A surface that mixes charge with grease is awkward to bind. Its nonpolar side chains are best buried, but covering them also strips water from the charged groups next door, which then need new partners. The bacterial toxin ParE1/3/4 poses this problem with a site built from helices, a short strand and an arginine-rich N-terminal stretch. The binder here is an antibody Fv. All structures and binding outcomes below come from computer modelling, not from experiment.

The target sequence: MSVRGKRVVLRREAVRSIDDAVDHYLQEAGAAVALKFVAALEEAWRHLRDFPSTGALRYGAELTIPGLRFWPLNKFPYLVFYIEREDEVDVLLVLHGSRDIPASLQADA

The starting antibody: VH: EVQLVESGGGLVQPGGSLRLSCAASGFTLSKDYMHWVRQAPGKGLEWVAVVLSDVDFYNYADSVKGRFTISADTSKNTAYLQMNSLRAEDTAVYYCSRREDKTSDHLDYWGQGTLVTVSS VL: DIQMTQSPSSLSASVGDRVTITCRASQDTYNKLAWYQQKPGKAPKLLIYSNSKLQSGVPSRFSGSRSGTDFTLTISSLQPEDFATYYCQQVRLTSLSATFGQGTKVEIK

Predicted structure:
């Protein structure tokens, strides 16, 4: 068990989804809002580093992705989808909560 | 005054390993992003990896994924690049550089670099 | 991924000339761009950040501008110490990657 929590690792599709969300806020709301979104991501990474088992287990069985959890971003309508591994937090995707979550997770598999 | 000092470069055979260090002074690693950038002889700058210093959150260039591991140890005020399965094309001067935090859009401080030579 | 294409790859100019270097991003991400100067055997040095903001200690003959996905570094009156290679660079707001242009070598006649 790590005293300092687990490394947060992003899959390629998670990186793309984050870049898309940040670009969306830069375009639609400007740099100040986009920076608040990045701050919310950074706080999510710190939380998941330390408390990876606190995310909800909603979609895992439905999508046959064992251990799939999600964590909502503070003050933004985005969810961080991840799996807790032995030594790391494996972040699969960051999606707007209004998206078709099952379709989005299947398309990126 | 902010300083970054790289160390750990040297001559290594293909398939070998090296660990580079980037010792920071004049600031404390915390919410900064530490980058490694390399430059092959006579070539341009190539981004290699980034770590968010207080989370060990990271990403890599495709050319090094699976072979290199970046990390930061805030208690030692040092960032690291573990390089495994080295290839001739990894020969370069390796720089560490700092992005102060999420509000910054640039790399404001650079070390002087450490040379890695991968040769039979 | 964003690709940065610099032009020209090299140029020769006389002291006092106006020099212009262009960097084009492969897509409009609304992220800002920095310019670096590198002299042989030395680390890169920041010149311009946020497209047009001059770093402390950099001579006012350097300036930067943006038009869409085209970014320009201008040296209004080339000096002998400006012999160097110049790189443009974007850091994504999320800090998930940094992308450099291929570089422009400025040679003084």
């Amino acid at each position: 068990m790590s005293v300092r929590g687990k490394r947060v690792v992003l899959r390629r599709e998670a990186v793309r989804s984050i870049d898309d969300a940040v670009d969306h806020y830069l375009q639609e709301a400007g740099a100040a809002v986009a920076l608040k979104f990045v701050a919310a991501l950074e706080e999510a990474w710190r939380h998941l580093r330390d408390f990876p088992s606190t995310g909800a287990l909603r979609y895992g069985a439905e999508l046959t992705i064992p251990g799939l959890r999600f964590w909502p971003l503070n003050k933004f309508p985005y969810l961080v989808f991840y799996i807790e591994r032995e030594d790391e937090v494996d972040v699969l995707l960051v999606l707007h909560g209004s998206r078709d979550i099952p379709a989005s997770l299947q398309a990126d598999a | 005054e902010v300083q970054l000092v790289e160390s750990g470069g040297g001559l290594v055979q293909p398939g070998g390993s090296l660990r580079l260090s980037c010792a920071a002074s004049g600031f404390t690693l915390s919410k900064d992003y530490m980058h490694w950038v390399r430059q092959a002889p006579g070539k341009g700058l190539e981004w290699v990896a980034v770590v968010l210093s207080d989370v060990d959150f990271y990403n890599y260039a495709d050319s090094v994924k699976g072979r290199f591991t970046i990390s930061a140890d805030t208690s030692k005020n040092t960032a690291y690049l573990q390089m495994n399965s080295l290839r001739a094309e990894d020969t370069a001067v390796y720089y560490c550089s700092r992005r102060e935090d999420k509000t910054s859009d640039h790399l404001d401080y650079w070390g002087q670099g450490t040379l890695v030579t991968v040769s039979s | 991924d964003i690709q940065m294409t610099q032009s020209p790859s090299s140029l020769s100019a006389s002291v006092g000339d106006r020099v212009t270097i262009t960097c084009r991003a492969s897509q409009d991400t609304y992220n800002k761009l920095a310019w670096y100067q590198q002299k042989p055997g030395k680390a890169p040095k920041l010149l311009i950040y946020s497209n047009s903001k001059l770093q402390s200690g950099v001579p006012s003959r350097f300036s930067g501008s943006r038009s869409g996905t085209d970014f320009t570094l201008t040296i209004s009156s080339l000096q002998p110490e400006d012999f160097a290679t110049y790189y443009c660079q974007q850091v994504r707001l999320t800090s998930l990657s940094a992308t450099f242009g291929q570089g422009t070598k400025v040679e003084i006649k």

Numbering runs sequentially along each chain rather than following an antibody scheme. Antibody residues are labelled heavy-chain or light-chain, and all others belong to the target.

In the starting model, heavy-chain CDR-H2 lies against the strand from Val8 to Leu10 and against Trp45, Arg46 and Arg49. Heavy-chain Tyr33 and Lys102 meet Glu42. The light-chain loops cover the helix running from Val15 to Gln27. Each variant is built on and compared with the parent, the best design so far, which at first is this antibody.

Heavy-chain Y33K with light-chain T29N/R92N is predicted to weaken binding sharply. The model cannot place this variant reliably, so only the old contacts offer clues. Heavy-chain Tyr33 hydrogen-bonds to Glu42, light-chain Thr29 grazes Asp23 and Leu26, and light-chain Arg92 forms salt bridges with Asp19 and Asp23. Removing that positive charge is a plausible cost, though the three mutations cannot be separated.

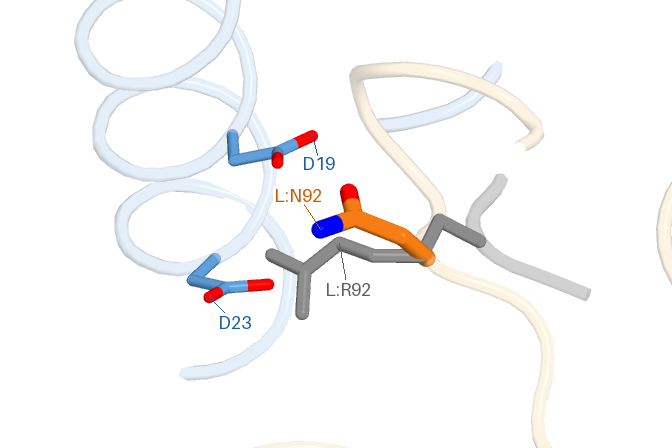
Light-chain R92N near Asp19 and Asp23, overlaid on the parent's pose, with the old side chain gray, the new one orange and target residues blue. These views use one predicted model apiece and draw its polar contacts as dashes; some don't hold up in repeat predictions, and the text doesn't count them.

Heavy-chain L52V/D54E/Y58I is computed to be highly unfavorable, and it too lacks a dependable pose. In the parent, heavy-chain Leu52 only brushes the target, Asp54 of the same chain pairs with Arg46, and heavy-chain Tyr58 rests on Arg7 and Val9. Glutamate keeps the charge but lengthens its reach, while isoleucine gives up a flat ring. Either could upset the loop's fit.

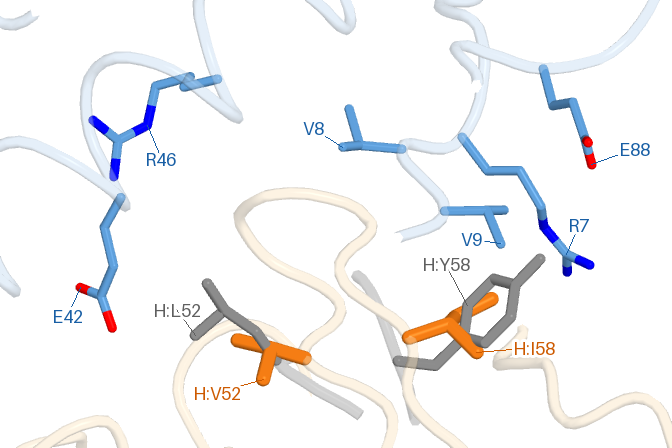
Heavy-chain Y58I and L52V, with Arg7, Val9, Glu42 and Arg46 among the target residues shown.

With heavy-chain Y33N/D54L and light-chain Y30E, predicted affinity is far lower. No clear binding mode emerges. The mutations remove the tyrosine that bonds to Glu42, the aspartate that pairs with Arg46 and the ring that covers Leu26 and Gln27, so the blame could lie with any of them.

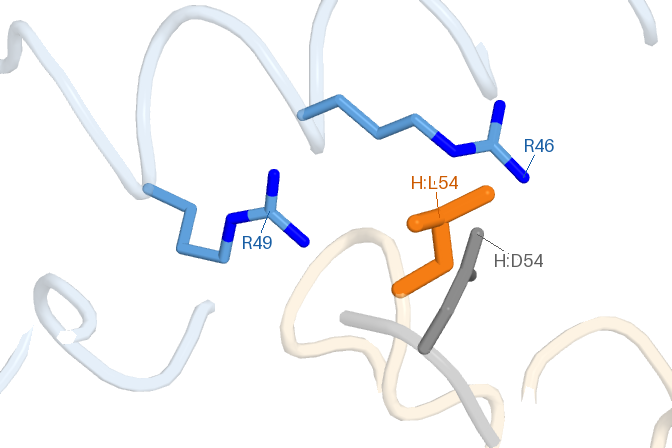
Heavy-chain D54L beside Arg46 and Arg49, superimposed on the parent's pose.

Light-chain N31L alone is predicted to diminish binding severely, leaving the pose uncertain. The asparagine makes only glancing contact with Asp23 and Leu26, which hardly explains so large an effect. Perhaps a polar amide is needed beside the aspartate, or it helps shape the loop.

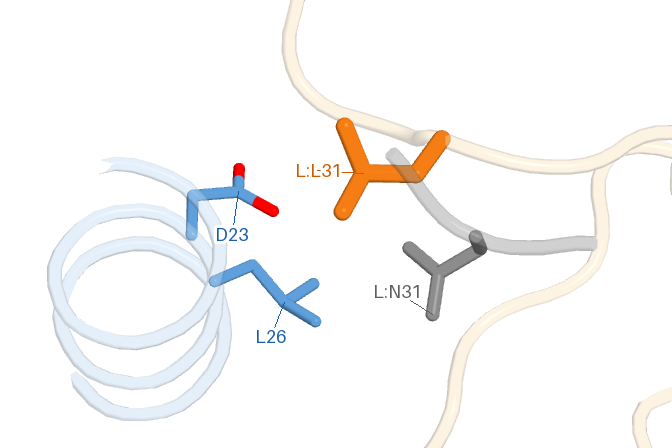
Light-chain N31L next to Asp23 and Leu26.

Heavy-chain V55I/F57L with light-chain Y30K is predicted to strengthen binding, and this variant becomes the parent. Heavy-chain Ile55 sits against Glu42, Trp45 and Arg46, where valine touched Arg46 and Arg49. Heavy-chain Leu57 occupies the phenylalanine's patch on Val8, Leu10 and Trp45, and light-chain Lys30 takes over the contact with Leu26 and Gln27.

Nearby, heavy-chain Tyr58 gains a backbone hydrogen bond with Val8. Heavy-chain Asp56 moves from Arg7 into a salt bridge with Arg49, while heavy-chain Asp54 loses its bridge to Arg46. CDR-H2 seems to settle differently against the strand, but this comparison cannot credit any one mutation.

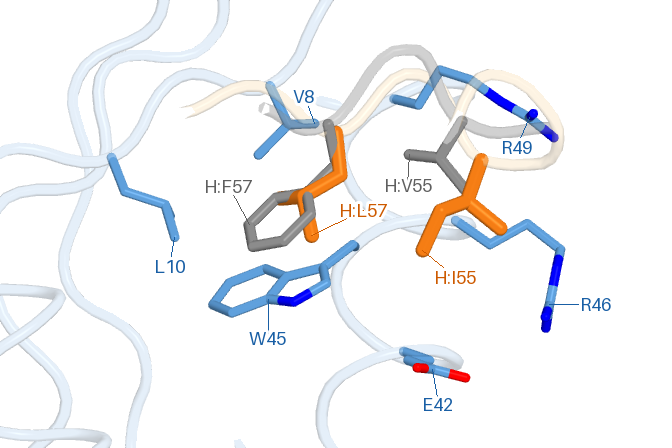
Heavy-chain V55I and F57L amid Val8, Leu10, Glu42, Trp45, Arg46 and Arg49.

Heavy-chain D54N/D56Y with light-chain R92S is computed to be very unfavorable. The complex has no trustworthy arrangement. All three mutations erase a charge, and with it go the salt bridges from heavy-chain Asp56 to Arg49 and from light-chain Arg92 to Asp19 and Asp23. The tyrosine also adds bulk where the loop's backbone meets Val8.

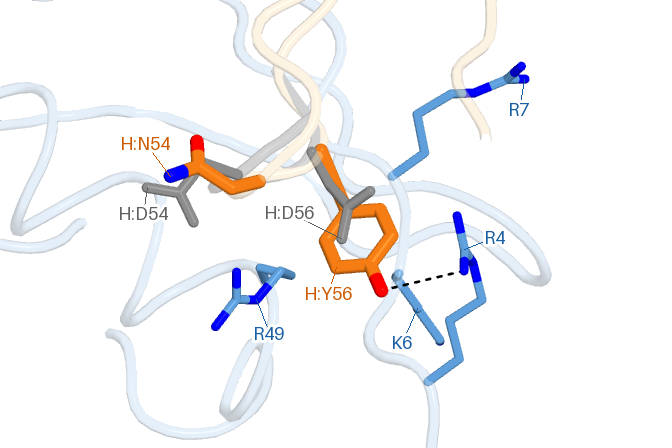
Heavy-chain D56Y and D54N with Arg4, Lys6, Arg7 and Arg49.

Light-chain K30Y, a return to the starting residue, is predicted to weaken binding. Both side chains lie on Leu26 and Gln27. With tyrosine, heavy-chain Asp54 regains its bridge to Arg46, but light-chain Arg92 loses a hydrogen bond to the Asp19 backbone and heavy-chain Tyr60 leaves Val9. Lysine is thus preferred in its own right, possibly because it offers a nonpolar stem while bringing positive charge toward an acidic helix.

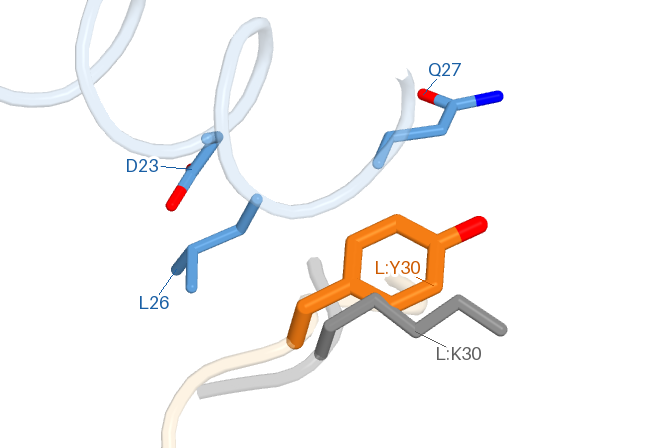
Light-chain K30Y beside Asp23, Leu26 and Gln27.

Predicted affinity for heavy-chain L52F/L57Y/T103A is much lower, with no settled pose. Heavy-chain Leu52 just reaches Glu42 in the parent, and heavy-chain Thr103 has no lasting target contact. Phenylalanine was tolerated at heavy-chain position 57, so a ring alone is an unlikely culprit there. Tyrosine's hydroxyl may suit Val8, Leu10 and Trp45 poorly, or the other mutations may disturb the loops.

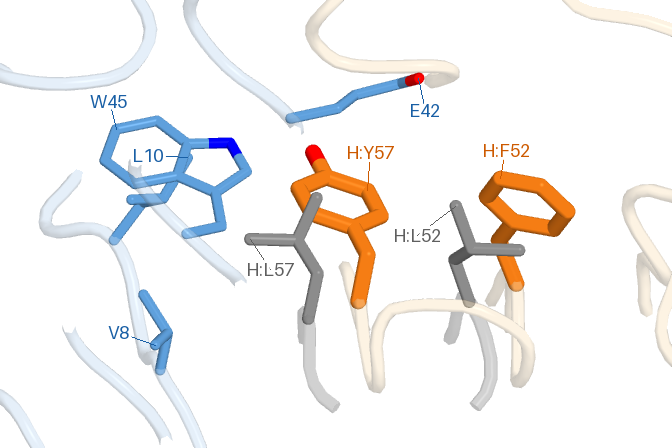
Heavy-chain L57Y and L52F near Val8, Leu10, Glu42 and Trp45.

Heavy-chain I55Y leaves predicted affinity essentially unchanged, and the parent is kept. Tyrosine retains the contacts with Glu42 and Arg46 but loses Trp45, while heavy-chain Tyr58 picks up Val9. The position apparently has room for a large side chain without rewarding it.

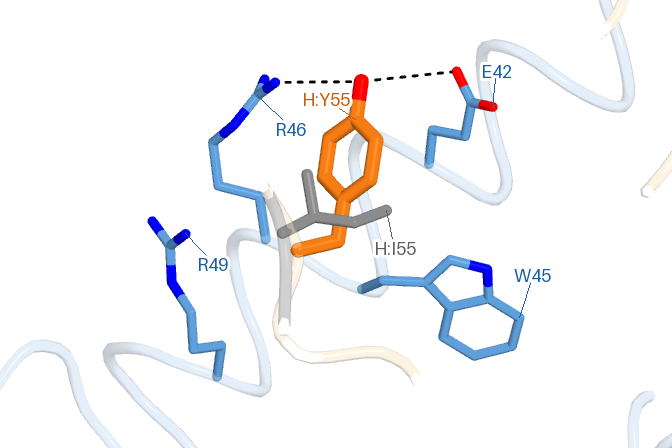
Heavy-chain I55Y with Glu42, Trp45, Arg46 and Arg49.

Light-chain T29I is predicted to diminish binding greatly. Threonine rests against Asp23, whereas isoleucine finds no stable contact. Its light-chain neighbors also let go: Lys30 of Gln27, Asn31 of its hydrogen bond to Asp23, and Arg92 of the Asp19 backbone. Trading a hydroxyl for hydrocarbon beside a carboxylate seems to loosen this whole polar cluster.

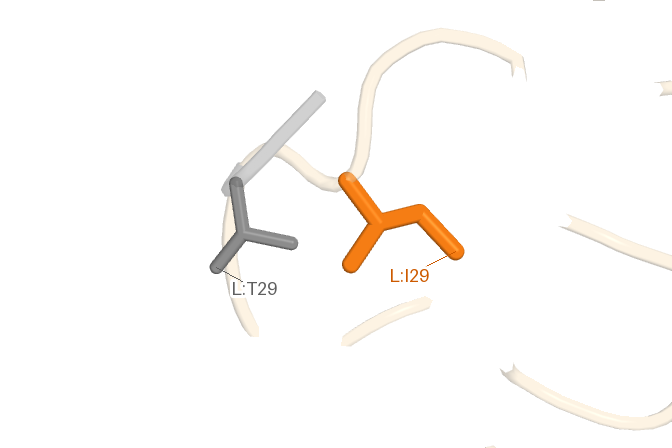
Light-chain T29I, with the parent laid onto the variant's pose and no target residue near enough to draw.

Light-chain L93W is computed to be strongly unfavorable. Leucine nestles among Val22, Leu26 and Leu35. Tryptophan keeps the two leucines and reaches Ala34, but gives up Val22. Light-chain Thr29 and Asn31 lose Asp23, and even the distant backbone bond between heavy-chain Tyr58 and Leu10 disappears. The indole is probably too large, shifting the antibody on its target.

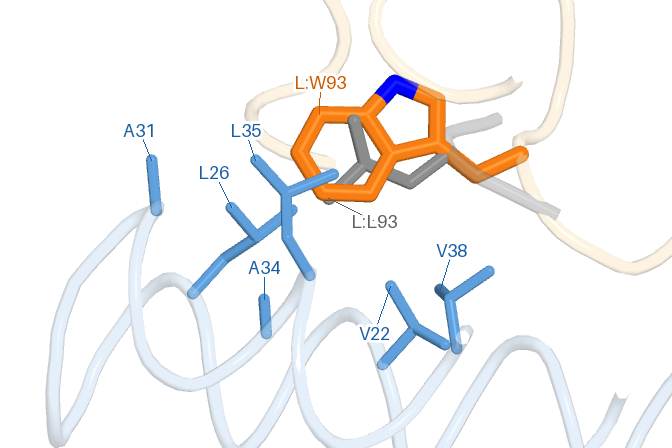
Light-chain L93W among Val22, Leu26, Ala31, Ala34, Leu35 and Val38.

For light-chain K30T, predicted affinity is drastically lower and the pose is unresolved. Lysine and tyrosine both stretch across Leu26 and Gln27, which short, branched threonine may be unable to do. Lost charge is unlikely to be the whole story, since neutral tyrosine costs less.

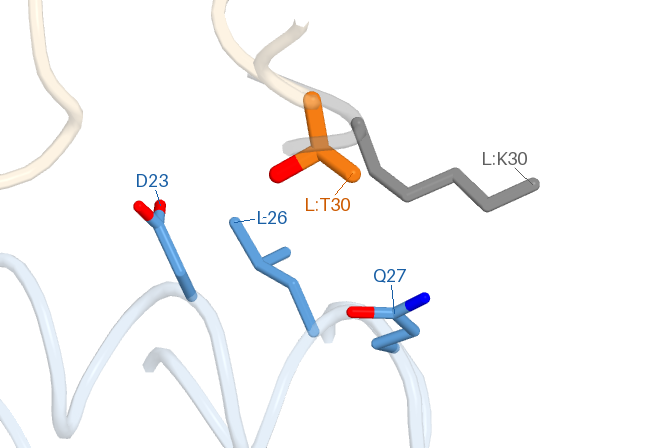
Light-chain K30T near Asp23, Leu26 and Gln27.

Light-chain R92G is predicted to weaken binding dramatically, and the model finds no convincing placement. Arginine lies along Asp19, bonds to its backbone and bridges both Asp19 and Asp23. Glycine supplies none of this and makes the loop more flexible. This isolated mutation supports the idea that losing the arginine also hurt the earlier combinations.

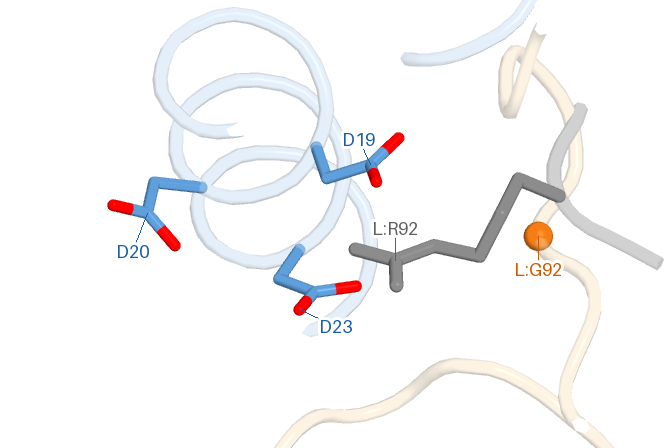
Light-chain R92G opposite Asp19, Asp20 and Asp23.

Heavy-chain D56N is predicted to boost binding substantially, and the variant takes over as parent. Asparagine gives up the salt bridge with Arg49 but still touches that residue and keeps the backbone bond with Val8. It adds hydrogen bonds to the backbone of Arg4, Gly5 and Lys6, along with packing against Val3 and Arg7. Heavy-chain Tyr58 also gains contact with Val9.

An acid might look ideal among so many basic residues. An amide, however, can donate hydrogen bonds as well as accept them, and it is cheaper to bury. That probably lets it engage the N-terminal backbone in a way the carboxylate cannot.

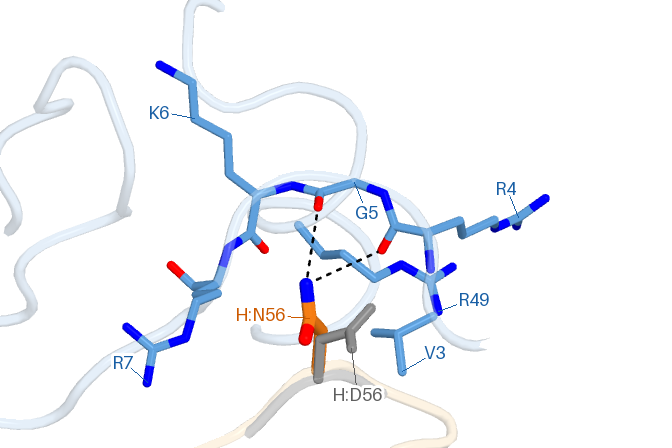
Heavy-chain D56N with the stretch from Val3 to Arg7, and Arg49.

Heavy-chain N56Y/K102H with light-chain T94N is computed to be markedly unfavorable. Heavy-chain Tyr56 touches only Arg7, abandoning the asparagine's hydrogen bonds, and heavy-chain Tyr58 loses its backbone pairing with Val8 and Leu10. Heavy-chain His102 rests on Val38, Ala39 and Glu42 without lysine's salt bridge to Glu42. Light-chain Asn94 keeps the bond to Asp19 but trades Val22 for Ile18. The broken strand pairing is a likely cause, although no mutation is isolated.

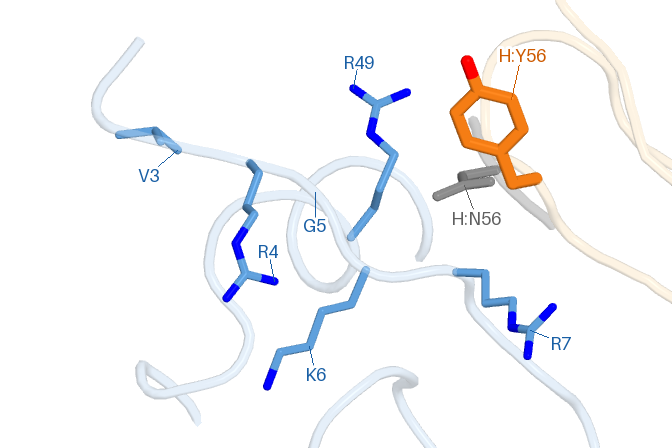
Heavy-chain N56Y with Val3, Arg4, Gly5, Lys6, Arg7 and Arg49.

With heavy-chain I55V, predicted affinity is higher, making this the new parent. Valine keeps Trp45 and Arg46 but withdraws from Glu42, which heavy-chain Leu52 now touches. Heavy-chain Asp54 recovers its bridge to Arg46, while heavy-chain Asn56 leaves Arg7. That bridge has also appeared in poorer variants, so it cannot be the full explanation. Since bulky tyrosine matched isoleucine, the gain probably reflects local fit more than size alone. Isoleucine may have been a passenger in the combination that introduced it.

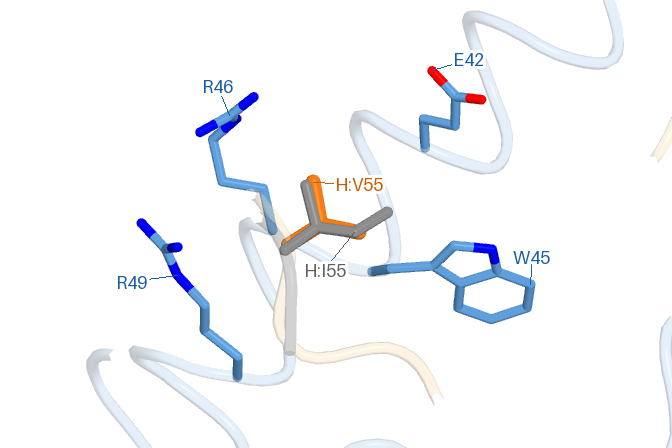
Heavy-chain I55V beside Glu42, Trp45, Arg46 and Arg49.

Heavy-chain K31E/V55I/N56D is predicted to diminish binding steeply. Heavy-chain position 31 makes no persistent contact as either residue. Heavy-chain Ile55 returns to Glu42 as heavy-chain Leu52 leaves it, and heavy-chain Asp56 forms a salt bridge with Arg4 but loses the side-chain bonds to the N-terminal backbone. Heavy-chain Lys102 also comes close to the like-charged Arg46. Undoing two individually favorable mutations could account for the result without any effect from the glutamate.

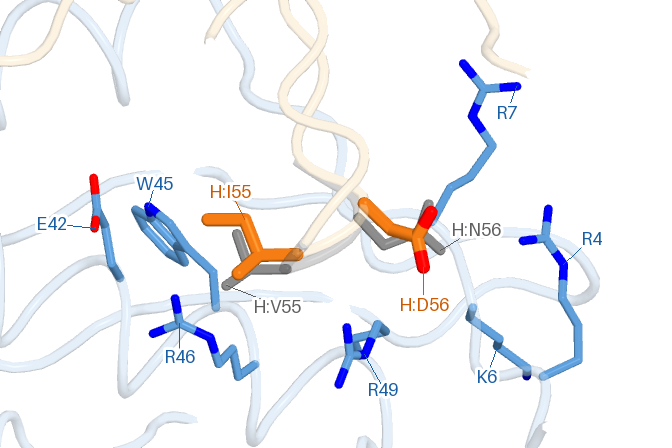
Heavy-chain N56D and V55I, with Arg4, Lys6, Arg7, Trp45 and Arg49 among the target residues drawn.

The best design overall carries heavy-chain D56N/F57L and light-chain Y30K, with heavy-chain position 55 back at valine. Its interface is modelled with confidence, and its predicted affinity is far higher than that of the starting antibody.

Its sequence: VH: EVQLVESGGGLVQPGGSLRLSCAASGFTLSKDYMHWVRQAPGKGLEWVAVVLSDVNLYNYADSVKGRFTISADTSKNTAYLQMNSLRAEDTAVYYCSRREDKTSDHLDYWGQGTLVTVSS VL: DIQMTQSPSSLSASVGDRVTITCRASQDTKNKLAWYQQKPGKAPKLLIYSNSKLQSGVPSRFSGSRSGTDFTLTISSLQPEDFATYYCQQVRLTSLSATFGQGTKVEIK

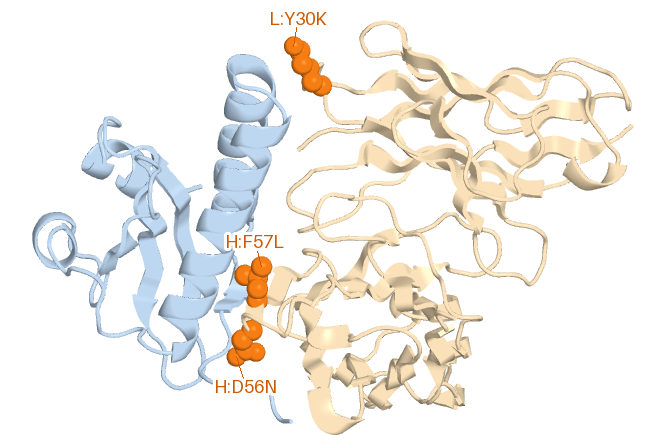
The final complex, with the target pale blue, the antibody pale orange and the side chains that differ from the start as orange spheres.

Along the target's strand and N-terminal stretch, the predictions favor backbone recognition. Heavy-chain Asn56 supplies a small neutral amide for Arg4, Gly5 and Lys6, while heavy-chain Tyr58 pairs its backbone with Val8 and Leu10. Beside them, heavy-chain Val55 and Leu57 give Trp45 compact nonpolar partners, though the leucine was never tested alone. The favored design also retains heavy-chain Tyr33 at Glu42 and heavy-chain Asp54 at Arg46.

On the acidic helix, the predictions favor positive and polar light-chain residues: Arg92 for Asp19 and Asp23, Thr29 and Asn31 beside Asp23, and a long Lys30 across Leu26 and Gln27. The nonpolar face nearby takes light-chain Leu93 and Leu96. The modelled results argue against hydrocarbon in place of the polar groups near Asp23, short side chains at light-chain positions 30 and 92, and tryptophan at light-chain position 93. They also argue against an acid at heavy-chain position 56, however inviting the surrounding arginines look.